Target, a bacterial MoaD/ThiS family protein: MKIKVELKGFPIVSDVIGKKSLELDIDGRTLSDVIENLIGLYGTKVKEAFYDEKGRFDPIIQVALNGKTFVSPEEFGRPILQDGDTVAFLLLLAGG

Starting antibody Fv: VH: QVQLVQSGAEVKKPGSSVKVSCKASGYTSTSSAIHWVRQAPGQGLEWMGWIFLKTGYTQYNEKFKGRVTITADKSTSTAYMELSSLRSEDTAVYYCARTDLYGAYWGQGTTVTVSS VL: DIQMTQSPSSLSASVGDRVTITCKASQNVIYPVAWYQQKPGKAPKSLISSGNRLESGVPSRFSGSGSGTDFTLTISSLQPEDFATYFCQQNFDAPYTFGQGTKVEIK

Predicted starting complex, target first:
Amino acid sequence: MKIKVELKGFPIVSDVIGKKSLELDIDGRTLSDVIENLIGLYGTKVKEAFYDEKGRFDPIIQVALNGKTFVSPEEFGRPILQDGDTVAFLLLLAGG
Amino acid sequence: QVQLVQSGAEVKKPGSSVKVSCKASGYTSTSSAIHWVRQAPGQGLEWMGWIFLKTGYTQYNEKFKGRVTITADKSTSTAYMELSSLRSEDTAVYYCARTDLYGAYWGQGTTVTVSS
Amino acid sequence: DIQMTQSPSSLSASVGDRVTITCKASQNVIYPVAWYQQKPGKAPKSLISSGNRLESGVPSRFSGSGSGTDFTLTISSLQPEDFATYFCQQNFDAPYTFGQGTKVEIK
């Protein structure tokens, strides 16, 4: 399925990739599949941006689906994605 | 609870530099972003740039590119913003804001006055 | 750069009134904007994160809504402590610009 990835709000990764947005063709329906695909394409610096030393997804990174639904890391394994969905990774000034 | 304490007010001459500090107390995490925001007298808020403490990555508003430098010292839990080549238009209150997994916190502000 | 335009620039209201502040982006921003409260002589206070999520300790009378280019902060029943200036901010693309502010005054 085709997933749009938006990285304008997470320039650490967009600078590594050289793109502020991209389209992925993934074999799966989960946010974990999107993240694994990005790491596989662009390497360990992408992994280090997303994960802490203990392998946990960094909680300061916000994940938004289609500009409205924010998804917690506990839900990254759920098959919630549909073809043409937009996934954004953000470091926000207002966190929590 | 995280509290941010900024360095004191400064009076500077045009052409000089200022370095404002922002020290966090309480819990601190490398998974934190430190933003710098300024407010000129009677004006709104202006984003200057940020640093991601985990990686040291910085991003600046292009308006200030070449004049602003944001750094952090993890050992003292202190972030810094240095603004060079000061002009009268740089007279403002400078705020640091920290975001982490517990919320967003603002420093008390540092008044920088640039006058000849 | 994405410009954020708030309306109105100021308003007068009474305690108990429903207050609505709008924020318009110059281009489509994918995520809801953040909202801040600032009282005279004080630092800004974060009210609502970009996910329309209330910050810890913020009363439920505050809510954010909207998408695309048009966003709204609503105070359902204005309280004496709510008289302040309010700012929106987009976090979609750097520079992460603020609106010019909306001053809410007592009538």

The site comprised the target's helical residues P11, I12, D15, E48 and A49, the D58–I60 loop, a strand surface including Q62, F70 and L90, the area around K8, and the C-terminal tail, L92–G96. Antibody residues carry the prefix H: (heavy) or L: (light), and unprefixed residues belong to the target. Numbering is sequential along each chain.

All structures and outcomes came from computational prediction, and none was measured experimentally. Each candidate was built on, and compared with, the best design so far.

H:G103S, in CDR-H3, left computed binding essentially unchanged. Serine, like glycine, only grazed G95 in the tail, and the starting design was kept.

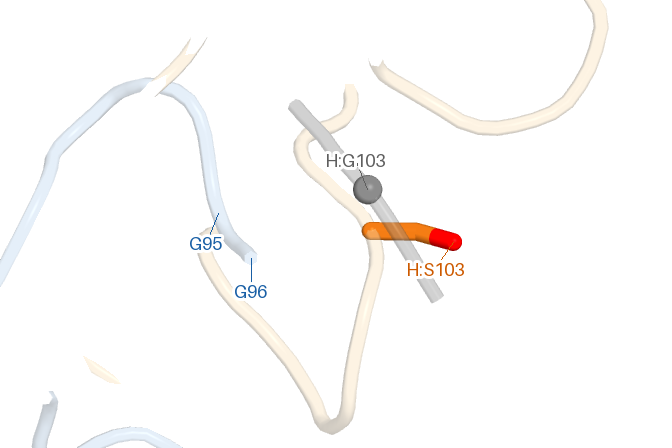
H:G103S beside G95 and G96, with the old side chain in gray, the new one in orange and target residues in blue. Dashes in these pictures mark polar contacts in a single prediction; the discussion ignores those that don't recur across predictions.

L:F92L, in CDR-L3, was predicted to improve binding and was adopted. Phenylalanine had rested against E6 and K8, whereas leucine only brushed K8 and G9. An aromatic ring may suit this charged patch poorly, but the contacts alone did not explain the gain.

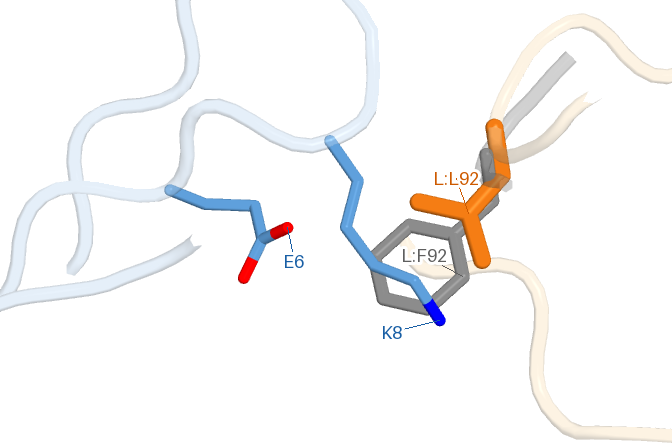
L:F92L with target E6 and K8.

With H:K54R, in CDR-H2, computed binding went up. Lysine had formed a salt bridge with D58 and hydrogen bonds to the backbone of E48 and Y51. Arginine kept these, also bonded to the A49 backbone, and lay against D52 and D58. Its broad guanidinium group probably suited this cluster of oxygen atoms better than a single amine. The substitution was carried forward.

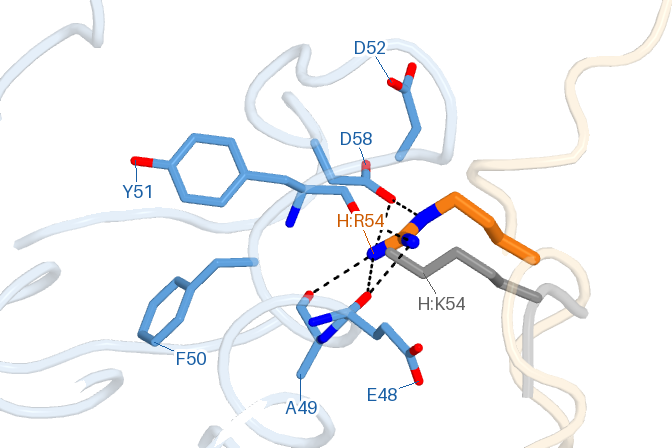
H:K54R with target E48–D52 and D58.

The neighboring H:T55L made little difference to predicted binding and was not kept. Threonine had scarcely reached I12 and E48. Leucine packed against I12 and A49, and H:S31 gained contact with P59, but the added contact brought no evident benefit.

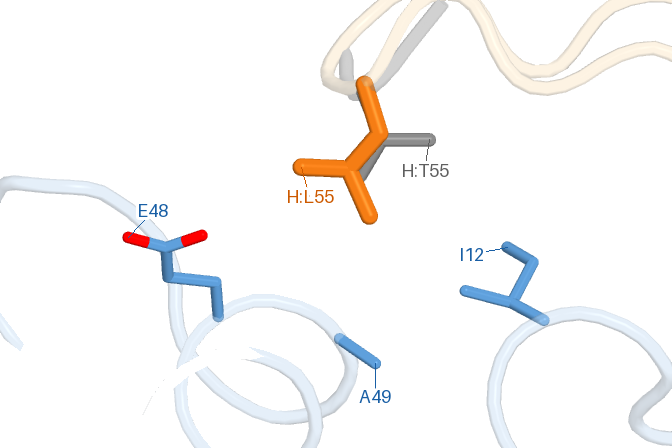
H:T55L with target I12, E48 and A49.

L:Y31F, in CDR-L1, raised computed binding and was retained. The ring stayed on F70 and L90 and now also met Q62, while H:H35 gained a hydrogen bond to the L93 backbone. Removing the hydroxyl may have let the ring settle more comfortably on this largely nonpolar surface.

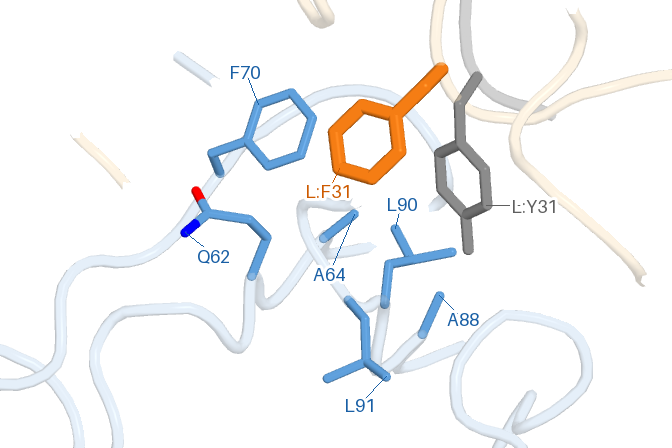
L:Y31F with target Q62, A64, F70, A88, L90 and L91.

H:T99S, in CDR-H3, was predicted to impair binding and was rejected. Threonine had hydrogen-bonded to the L93 backbone while packing along L93, A94 and G95. Serine bonded to the backbone of L92 and L93 but lost the packing, and a hydrogen bond from L:Q27 to K8 also disappeared. Threonine's methyl group therefore seemed to matter for holding the tail.

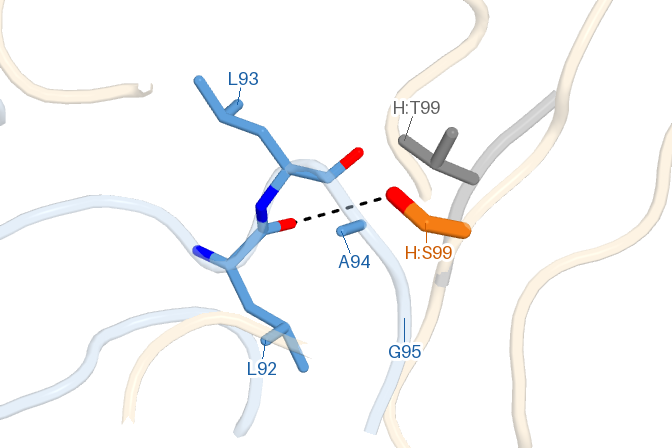
H:T99S with target L92–G95.

For H:R54M/H:L101Y/L:Y96V, computed binding went down sharply, and the candidate was discarded. The original residues had engaged the oxygen cluster around D58, the P59 ring and L93, respectively. The new complex could not be modelled reliably, so its contacts were unknown. Methionine cannot reproduce arginine's polar network, but the loss could not be assigned to any one substitution.

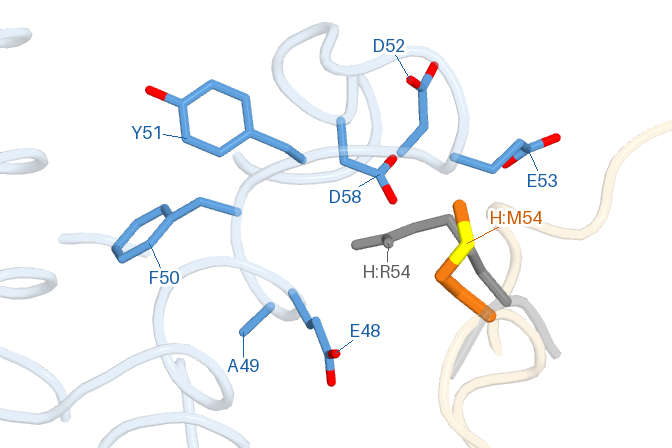
H:R54M with target E48–E53 and D58.

L:E55Q, in CDR-L2, was predicted to improve binding and joined the best design so far. Glutamate had made only glancing contact with A94, as glutamine did with G96, and L:R53 lost its hydrogen bond to the G96 backbone. These contacts did not account for the gain. Removing a negative charge near the target's terminal carboxylate was one possible cause.

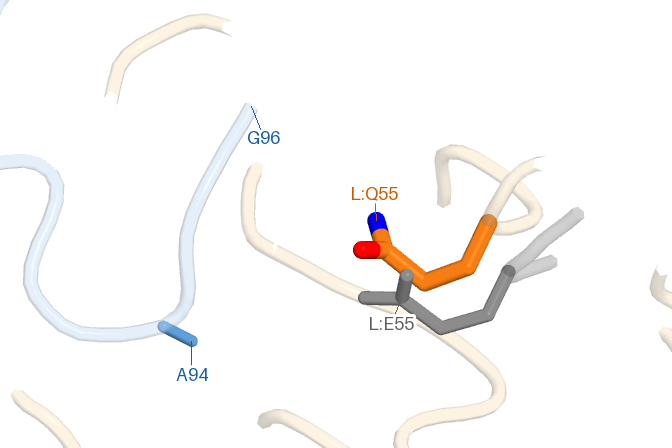
L:E55Q with target A94 and G96.

Computed binding held steady with L:D93E, in CDR-L3, which was set aside. Both acids lay against K8 and formed a salt bridge with K20, so either length apparently served this basic patch.

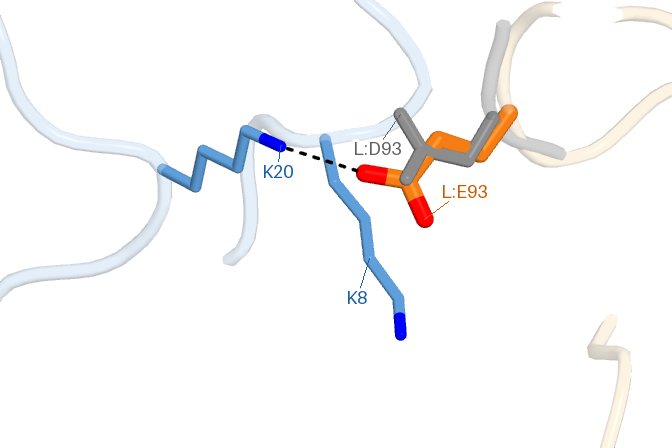
L:D93E with target K8 and K20.

H:F52Y/L:S49H/L:R53Q lowered computed binding and was not adopted. In CDR-H2, tyrosine preserved phenylalanine's packing on I12 and I60 and added a hydrogen bond to D58. At framework position L:49, histidine lay against G95 but lost serine's contact with A94 and its bond to the G95 backbone. L:Q53 made no consistent contact, whereas arginine had grazed G96. A looser hold on the tail was a plausible cause, although the substitutions were not separated.

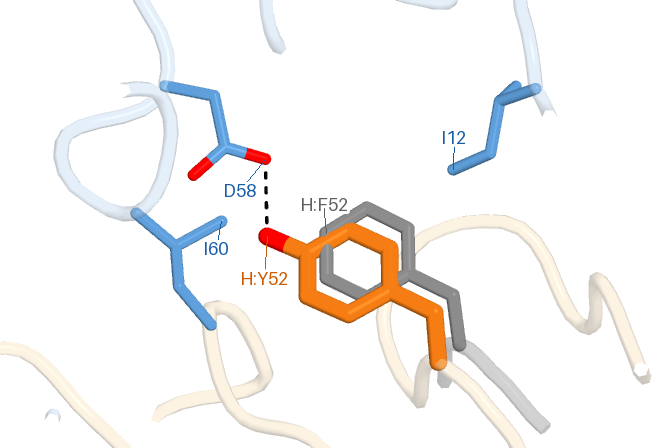
H:F52Y with target I12, D58 and I60.

H:T55M/L:D93W/L:Y96M was predicted to impair binding severely and was dropped. H:M55 gained packing on I12, E48 and A49, and L:M96 still met L93, as tyrosine had. L:W93 covered K8 and G9 but gave up the K20 salt bridge. Hydrogen bonds from H:H35, H:D100 and L:S49 to the tail backbone also vanished. The polar losses seemed to outweigh the new packing, though no single substitution could be blamed.

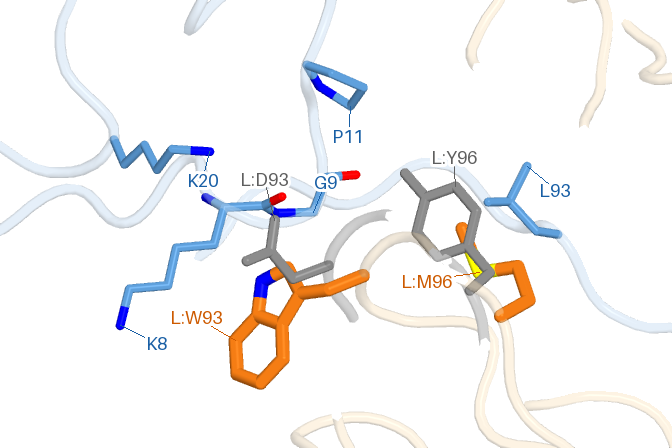
L:D93W and L:Y96M with target K8, G9, P11, K20 and L93.

Computed binding went up with H:L101F/L:N91T/L:D93E, and all three were carried forward. In CDR-H3, phenylalanine took leucine's place on P59, offering a flat face to the proline ring. L:T91 only skimmed L93 and A94, whereas asparagine had packed on L93. L:E93 kept the K8 and K20 contacts, and L:R53 closed onto G96 and regained its backbone hydrogen bond. Because L:D93E alone had been neutral, the gain probably involved one or both of the others.

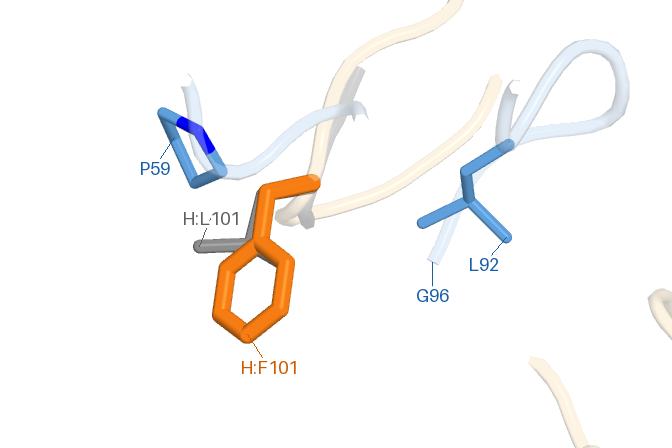
H:L101F with target P59, L92 and G96.

H:F52L reduced computed binding and was rejected. Phenylalanine had spanned I12 and I60, but leucine reached only I12. The smaller side chain apparently could not bridge the two hydrophobic residues.

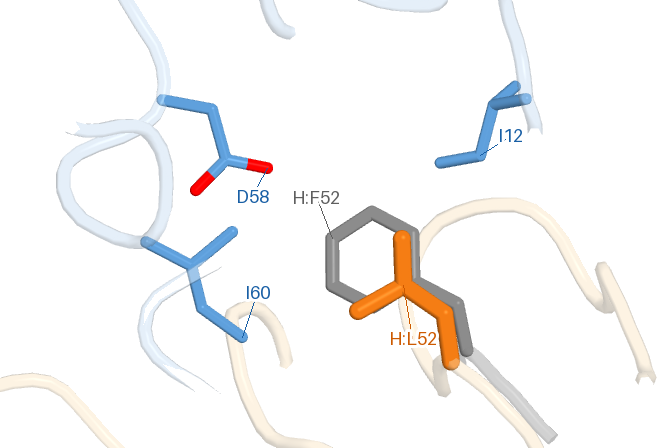
H:F52L with target I12, D58 and I60.

H:Y57V, in CDR-H2, caused a large fall in predicted binding and was also rejected. Tyrosine had lain along P11, I12 and D15, hydrogen-bonding to D15. Valine kept P11 and I12 but lost D15 entirely, and new contact between H:W50 and P11 did not compensate. Both the ring's reach and its hydroxyl may have contributed.

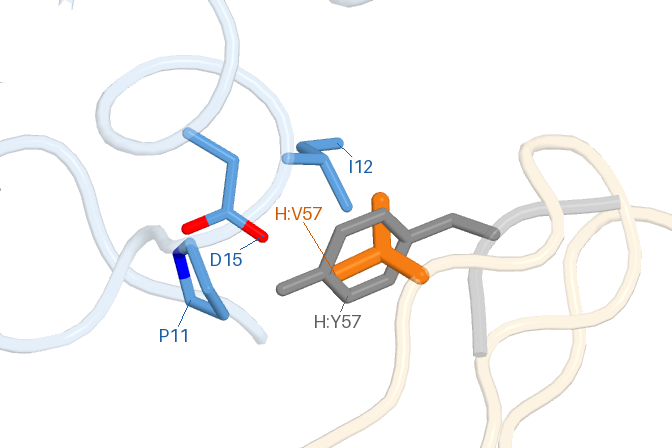
H:Y57V with target P11, I12 and D15.

H:R54K/H:T99S/H:F101L was predicted to impair binding, leaving the best design so far in place. Lysine retained only the D58 salt bridge from arginine's network. Serine kept the L93 hydrogen bond and A94 contact but no longer packed on L93 or G95, and leucine still met P59. The result agreed with the earlier single substitutions at H:54 and H:99, but did not isolate the role of H:101.

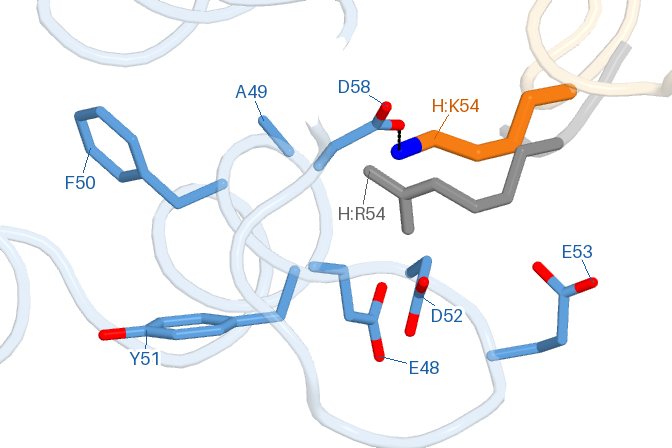
H:R54K with target E48–E53 and D58.

L:R53K, in CDR-L2, had no appreciable effect on computed binding and was not retained. Lysine still lay against G96 but lost arginine's backbone hydrogen bond, which L:Q55 now supplied. L:T91 gained packing on L93 while L:S49 lost it on A94, and these exchanges may have cancelled out.

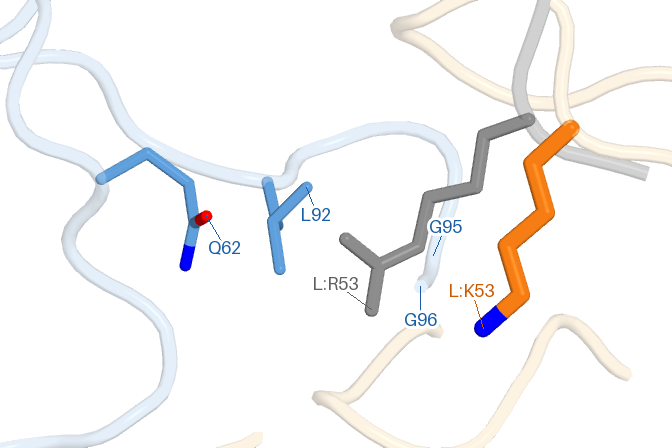
L:R53K with target Q62, L92, G95 and G96.

Predicted binding stayed about level with L:I30F, in CDR-L1, and isoleucine was kept. It had only brushed G67, and phenylalanine found no stable partner, suggesting that this position had become peripheral.

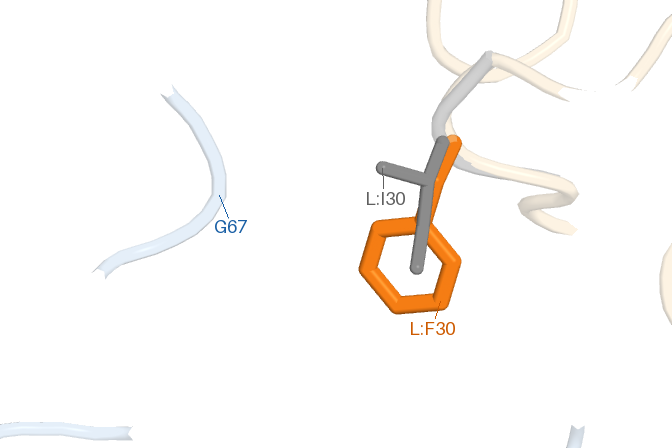
L:I30F with target G67.

The best design overall carried H:K54R/H:L101F/L:Y31F/L:E55Q/L:N91T/L:F92L/L:D93E. Its interface was modelled with confidence, and its predicted binding was far better than that of the starting design.

Final antibody Fv: VH: QVQLVQSGAEVKKPGSSVKVSCKASGYTSTSSAIHWVRQAPGQGLEWMGWIFLRTGYTQYNEKFKGRVTITADKSTSTAYMELSSLRSEDTAVYYCARTDFYGAYWGQGTTVTVSS VL: DIQMTQSPSSLSASVGDRVTITCKASQNVIFPVAWYQQKPGKAPKSLISSGNRLQSGVPSRFSGSGSGTDFTLTISSLQPEDFATYFCQQTLEAPYTFGQGTKVEIK

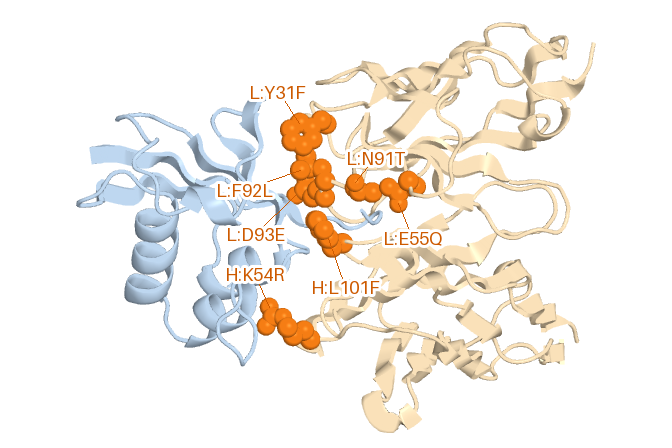
The final complex, with the target in pale blue, the antibody in pale orange and side chains that differ from the start as orange spheres.

For this target, the predictions favored a CDR-H2 with arginine at H:54 for D58 and the nearby backbone oxygens, phenylalanine at H:52 to span I12 and I60, and tyrosine at H:57 to cover P11 and I12 while bonding to D15. They also favored a close hold on the tail, with threonine at H:99 combining packing and hydrogen bonding. In the best model, H:H35, H:D100, L:S49 and L:R53 bonded to the tail backbone, and H:W50 and L:Y96 lay against L93.

On the light chain, phenylalanine was preferred to tyrosine at L:31, leucine to phenylalanine at L:92, and glutamine to glutamate at L:55. Either acid at L:93 paired with K20, while H:F101 and L:T91 were supported only in combination. Extra bulk at H:55, H:103 or L:30 offered no computed benefit. The predictions argued against shrinking H:52, H:57 or H:99, and against combinations that stripped polar contacts from D58, K20 or the tail backbone.